# A nanobody against the toxin RelE

The starting design is a nanobody that lays its CDR2 loop along a strand of RelE, an addiction module toxin from an unclassified Bacteroides, while CDR3 rests against a neighboring helix. All structures here are models, and each effect comes from comparing predicted interfaces, not from measurement.

Target: MIRRIIFHKHHFLEFYQNLDSEVQEKIEYVFYIIRNSEIIPSKFFKSLEGAEGLYEIRIQFSNNIFRIFCFFDEDHIVILLHGLQKKSQKLLKKEIIKAAYLRQEYYREKGIKKS

Starting design: QVQLQESGGGLVQAGGSLTLSCAVSGLTSNNYVIGWFRQAPGKEREFVAAIFLALDATYYTDSVKGRFTISRDNAKNTVFLQMNSLKPEDTAVYYCAAVRHSKTTRPDRLEDYDYWGQGTQVTVSS

The two are predicted to dock like this:
């Protein structure tokens, strides 16, 4: 294992618990890849344009796309912020803004300011 | 049927390190959350850290972030709490606990946990 995955608050868990078991299993597989692969395939993990330091974990199952926002606290610690199922471009922008706020909350609670 | 047994407690100087173990038996799947809680004298039991076994993903209370690490040994069905940079405020009886992950979205809610160990004492001297 070369990365650790840590939840920030319970937002991801509330999203995760409402998913069909098959989607949950796919998320477990992608998390395994993130923890263990030196290079994460871009189909699972992409930086967010216009949102410095934020990433999305992408899960495709059948015709559904799920996105999980995260960032790195240090090189090997992945902090999970929030998840959602594919939405309109307008709602996606709001969820990216929410992810940025959650990252600021994380650092404030850790005692480190990050803008 | 699920049973938990803590070990590894003891006396340690402030700034020191200690590793607690939770031996877990009776699990029929990876669909469990294993949590560590602690209870200081005169205080209520409080959440420390949790691991979601199916995700191998972790969650920590604010006061231990960066100092404590929860992990598991798949081969031995053991969950560990590595405690670094210990402070006198960390003095407590430490308990491990388990619950099916489908029964909780809040790993820090002790009332959601169905199975508990007996506890192990950790004492941090100044």
């Amino acid at each position: 294992m070369i990365r650790r995955i840590i939840f920030h608050k319970h937002h991801f868990l509330e999203f995760y618990q409402n998913l069909d078991s098959e989607v949950q299993e796919k998320i477990e597989y992608v998390f395994y890849i993130i923890r263990n692969s030196e290079i994460i395939p871009s189909k699972f993990f992409k930086s967010l344009e216009g949102a410095e330091g934020l990433y999305e974990i992408r899960i495709q199952f059948s015709n559904n796309i799920f996105r999980i926002f995260c960032f790195f606290d240090e090189d090997h610690i992945v902090i999970l912020l929030h998840g959602l199922q594919k939405k309109s471009q307008k709602l996606l922008k709001k969820e990216i803004i929410k992810a940025a706020y959650l990252r600021q909350e994380y650092y404030r609670e850790k005692g480190i300011k990050k803008s | 049927q699920v049973q938990l047994q803590e070990s590894g407690g003891g006396l340690v100087q402030a700034g020191g390190s200690l590793t607690l173990s939770c031996a877990v038996s009776g699990l029929t799947s990876n669909n469990y959350v294993i949590g560590w809680f602690r209870q200081a004298p005169g205080k209520e039991r409080e959440f420390v850290a949790a691991i979601f076994l199916a995700l191998d993903a972790t969650y920590y209370t604010d006061s231990v972030k960066g100092r404590f690490t929860i992990s598991r040994d798949n081969a031995k069905n053991t969950v560990f709490l590595q405690m670094n940079s210990l402070k006198p405020e960390d003095t407590a009886v430490y308990y491990c606990a388990a619950v099916r992950h489908s029964k909780t979205t809040r790993p820090d809610r002790l009332e959601d946990y169905d199975y508990w160990g007996q506890g192990t004492q950790v004492t941090v001297s100044s």

Numbering is sequential along each chain and follows no antibody scheme. The binder's Thr58 pairs backbone to backbone with the target's Ile5 and Phe7. Nearby, binder Leu55 lies against target Tyr16, Glu28 and Phe31, and binder Asp56 forms a salt bridge with target Arg35. Each variant is compared with the parent sequence, the best design up to that point.

## CDR3 near Gln17 and His10

Carrying serine in place of His101, the binder is predicted to hold the target more strongly than the starting design does. Either residue hydrogen-bonds through the backbone to target Gln17, so the ring appears dispensable. Binder Asp62 and Lys65 gain backbone hydrogen bonds to target Lys113, perhaps through a small shift in pose. Ser101 is carried forward.

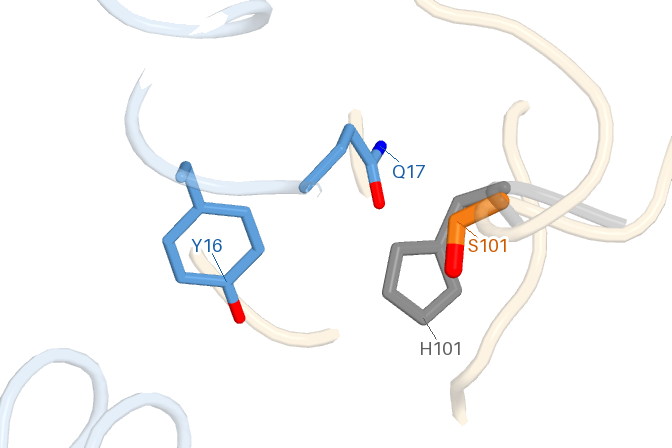
Serine in place of His101 near Tyr16 and Gln17, with the old side chain gray, the new one orange and target residues blue. Throughout, dashed lines are the polar contacts of just the one model drawn; only those that persist from model to model count as bonds in the text.

With glutamate in place of Arg106, the predicted binding outlook is negative. Glutamate still touches target His10 but lacks arginine's hydrogen bond to it, and binder Lys65 loses its bond to target Lys113. The lost bonds or the reversed charge may be responsible. Arg106 stays.

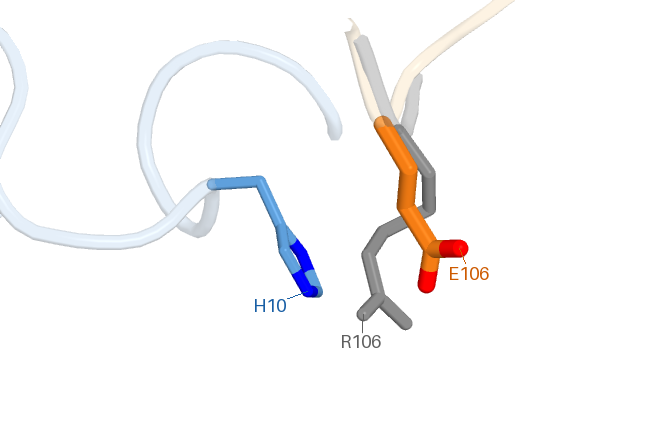
Glutamate in place of Arg106, beside target His10.

## CDR1, CDR2 and the surface around Phe7

The calculations indicate that arginine in place of Asn31, together with histidine in place of Phe52, favors complex formation. Asn31 had no lasting contact, whereas arginine forms salt bridges with target Glu25 and Glu28. His52 remains on target Phe7 and exchanges Leu13 for Tyr16. This variant alone cannot apportion the credit, and both mutations enter the parent sequence.

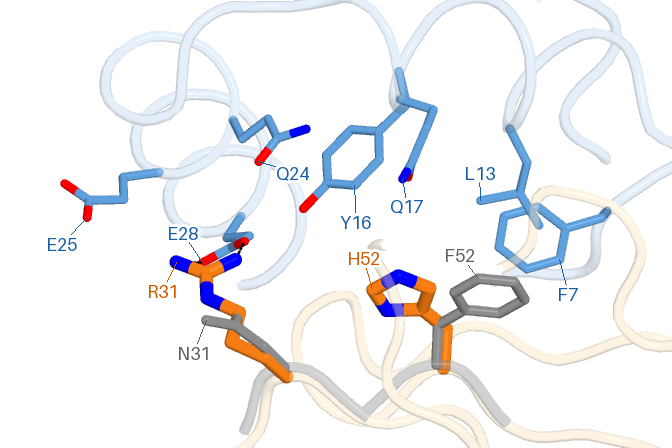
Arginine in place of Asn31 and histidine in place of Phe52, with target Phe7, Leu13, Tyr16, Glu25 and Glu28.

The binder with leucine in place of Pro107 is a stronger predicted hit than its parent. Proline touched only target Leu13. Leucine also reaches Phe7 and His10, and makes a backbone hydrogen bond to His10. Fuller coverage of this largely nonpolar patch plausibly outweighs the loss of binder Asp108's hydrogen bond to His10. Leu107 is kept.

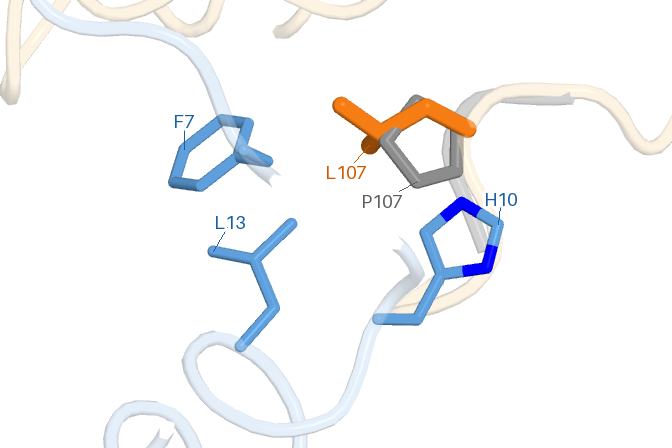
Leucine in place of Pro107, with target Phe7, His10 and Leu13.

Proline in place of Ala57 greatly destabilizes the modelled complex. It keeps alanine's contacts with target Ile5 and Phe7 and adds Phe31, but other binder residues suffer. Thr58 loses a hydrogen bond to the Ile5 backbone, Leu55 leaves Phe7, and Arg31 loses a hydrogen bond it makes to target Tyr16 in the parent. Proline's rigid ring probably distorts the segment that pairs with the target strand. Ala57 stays.

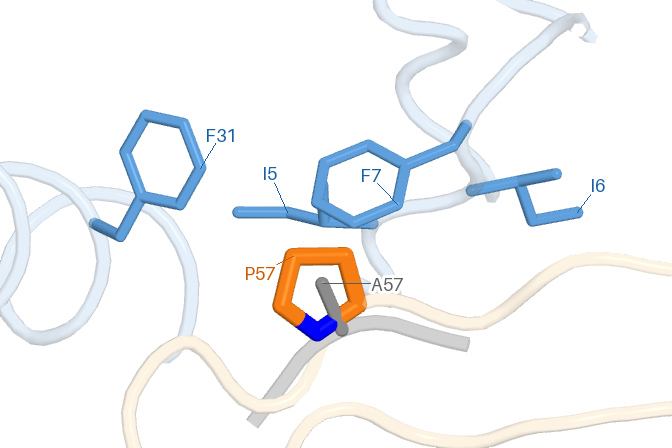
Proline in place of Ala57, with target Ile5, Ile6, Phe7 and Phe31.

## CDR1 opposite Glu25 and Glu28

With serine in place of Arg31, predicted recognition of the target is intact. The short side chain gives up the salt bridges to target Glu25 and Glu28 and the hydrogen bond to Tyr16. Such pairings may earn little when water competes for the same groups. The parent is unchanged.

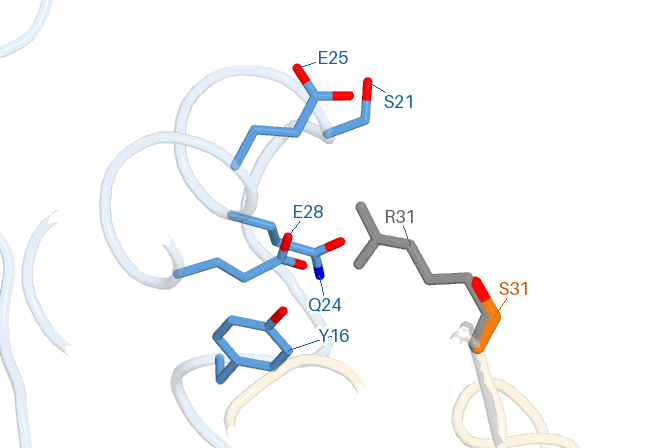
Serine in place of Arg31, with target Tyr16, Glu25 and Glu28.

Carrying methionine in place of Arg31, the binder is expected to match its parent. Methionine is long like arginine but uncharged, and finds no stable contact to replace the polar ones. Neither length nor charge seems essential here, and Arg31 remains.

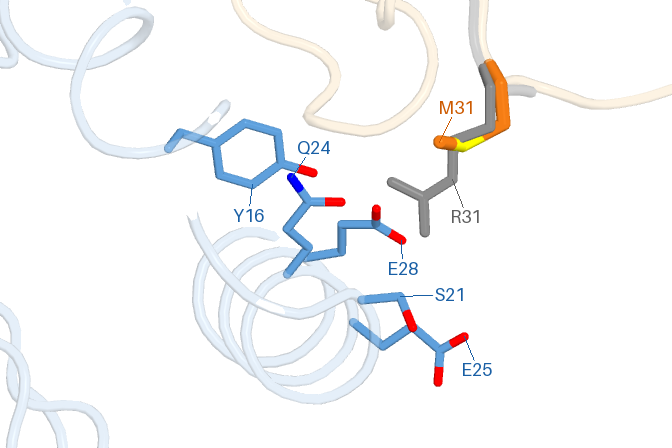
Methionine in place of Arg31, with target Tyr16, Glu25 and Glu28.

## CDR3 beside His10

For asparagine in place of Arg106, the computed binding outlook is neutral. Both residues lie against target His10, though binder Leu107 stops packing there. Positive charge thus seems unnecessary, and glutamate's penalty may reflect its negative charge, although it was tested in an earlier parent. Arg106 is retained.

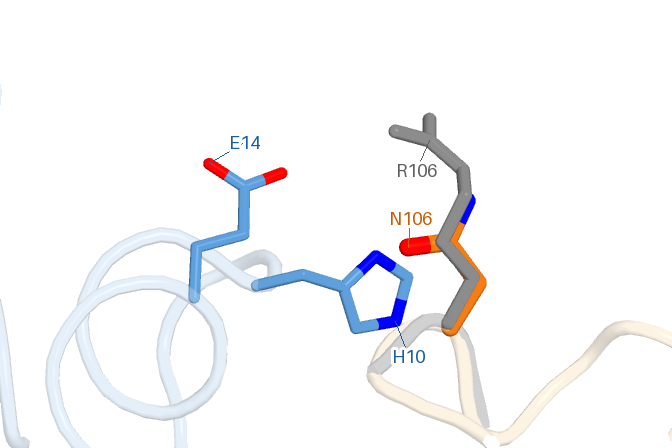
Asparagine in place of Arg106, with target His10 and Glu14.

## The aromatic cluster and Gln17

By calculation, phenylalanine in place of Leu55, combined with threonine in place of Ser102, strongly disfavors complex formation. Phe55 keeps leucine's contacts and adds target Phe12, while Thr102 preserves the backbone hydrogen bond to target Gln17. Binder His52 gains target Leu13, and binder Tyr59 loses target Lys9. These contacts do not explain so large a drop, though the ring may crowd its site. Neither mutation is kept.

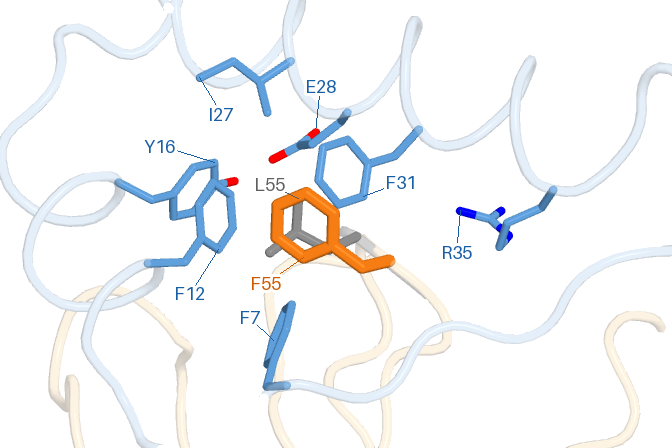
Phenylalanine in place of Leu55, with target Phe7, Phe12, Tyr16, Glu28, Phe31 and Arg35.

The binder with isoleucine in place of His52 is a weaker predicted hit. Isoleucine still meets target Phe7, the histidine's only partner in this parent, but binder Leu55 loses Phe7 and binder Thr105 loses target Leu13. Backbone bonding to target Gln17 shifts from Ser102 to Ser101 and Thr104. A branched side chain may support its neighbors less well than a flat ring. His52 stays.

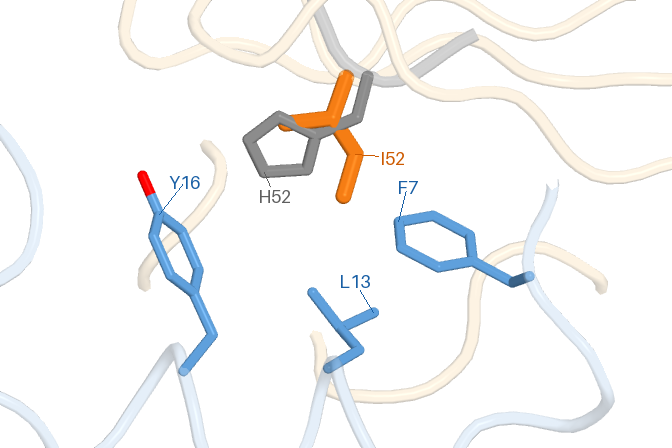
Isoleucine in place of His52, with target Phe7, Leu13 and Tyr16.

Tryptophan in place of His52 leaves the modelled complex about as stable as before. The larger ring extends from target Phe7 to Leu13, Tyr16 and Gln17, while binder Arg31 loses its bond to Tyr16. The bonds to Gln17 shift as they did with isoleucine, so that shift is unlikely to explain isoleucine's penalty. Added bulk brings no net gain, and His52 remains.

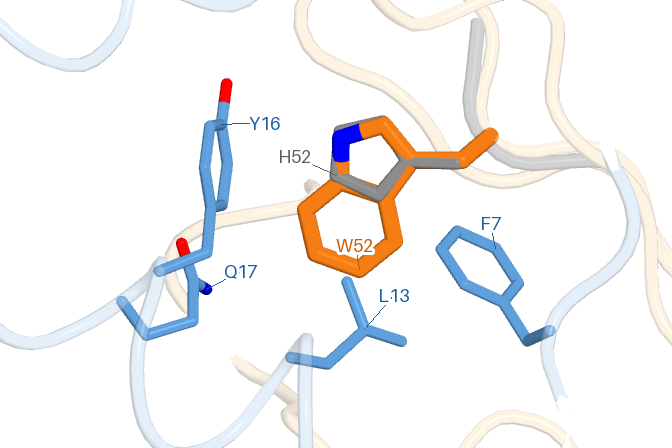
Tryptophan in place of His52, with target Phe7, Leu13, Tyr16 and Gln17.

With threonine in place of Ser102 alone, computed recognition is preserved. The hydrogen bond to target Gln17 uses the backbone and survives the extra methyl group. This points to Phe55 as the likely cause of the double mutant's large loss. Ser102 stays.

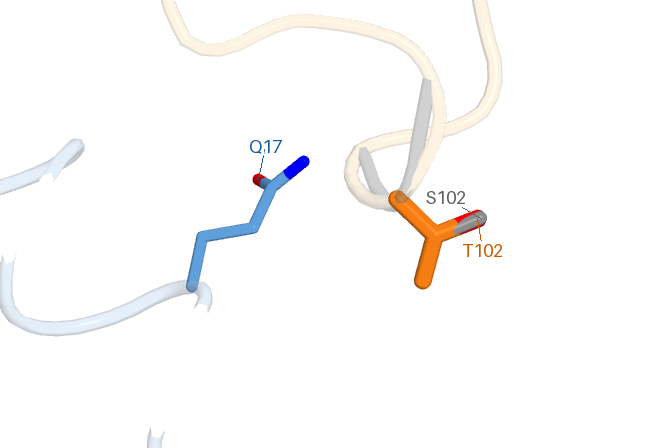
Threonine in place of Ser102, beside target Gln17.

## Polar contacts along the helices

Carrying aspartate in place of Thr105, the binder forms a predicted interaction that matches its parent's. Aspartate keeps target Glu14 and Gln17, loses Leu13 and puts like charge near Glu14. Solvent may screen that repulsion, or a new backbone bond from binder Ser101 to Gln17 may offset it. Thr105 is retained.

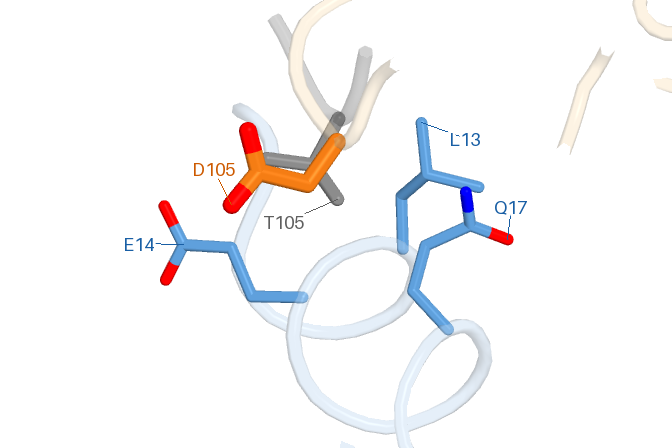
Aspartate in place of Thr105, with target Leu13, Glu14 and Gln17.

For serine in place of Ala54, the modelled outlook is neutral. Serine rests on target Glu28 as alanine did and adds a hydrogen bond, which perhaps only repays the cost of displacing water. Ala54 stays.

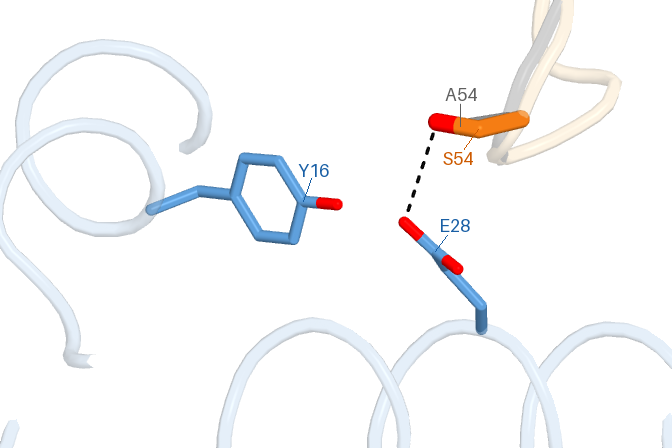
Serine in place of Ala54, with target Tyr16 and Glu28.

The calculations find asparagine in place of Arg31, a return to the starting residue, neutral toward complex formation. The bonds to target Tyr16, Glu25 and Glu28 disappear, and binder Ser101 gains a backbone bond to target Gln17. This suggests that His52 supplied most of the earlier paired gain, although the parent has since acquired Leu107. Arg31 remains.

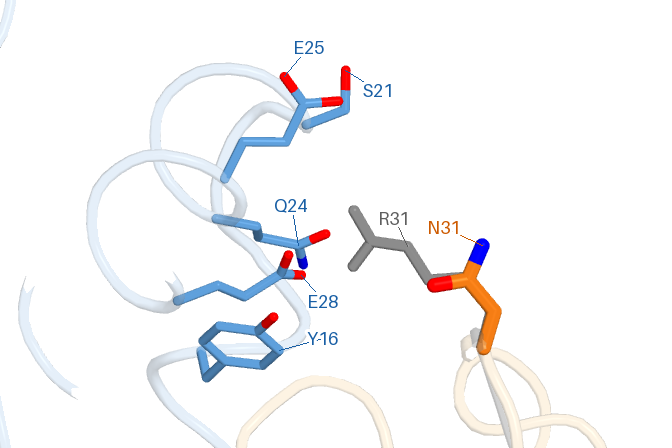
Asparagine in place of Arg31, with target Tyr16, Glu25 and Glu28.

## What the target asks of a binder

The best design carries Arg31, His52, Ser101 and Leu107. Its interface is modelled with confidence, and it is predicted to bind far better than the starting design.

Final design: QVQLQESGGGLVQAGGSLTLSCAVSGLTSNRYVIGWFRQAPGKEREFVAAIHLALDATYYTDSVKGRFTISRDNAKNTVFLQMNSLKPEDTAVYYCAAVRSSKTTRLDRLEDYDYWGQGTQVTVSS

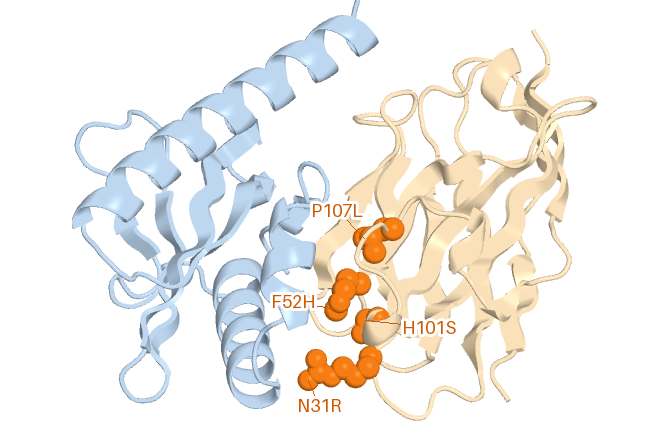
The final complex, with the target pale blue, the binder pale orange and the side chains that differ from the start as orange spheres.

The predictions favor a binder that pairs with the target strand through Thr58 and surrounds target Phe7 with well-fitted side chains: histidine or tryptophan at 52, leucine at 55 and 107, and alanine at 57. Serine is preferred to histidine at 101. The salt bridge from Asp56 to target Arg35 persists, but its value is untested.

Binder positions 31, 54, 102 and 105 tolerate the substitutions tried, and extra polar bonds to target Glu25 and Glu28 bring no clear predicted benefit. The models argue against proline at 57, isoleucine at 52, glutamate at 106 and, by inference, phenylalanine at 55.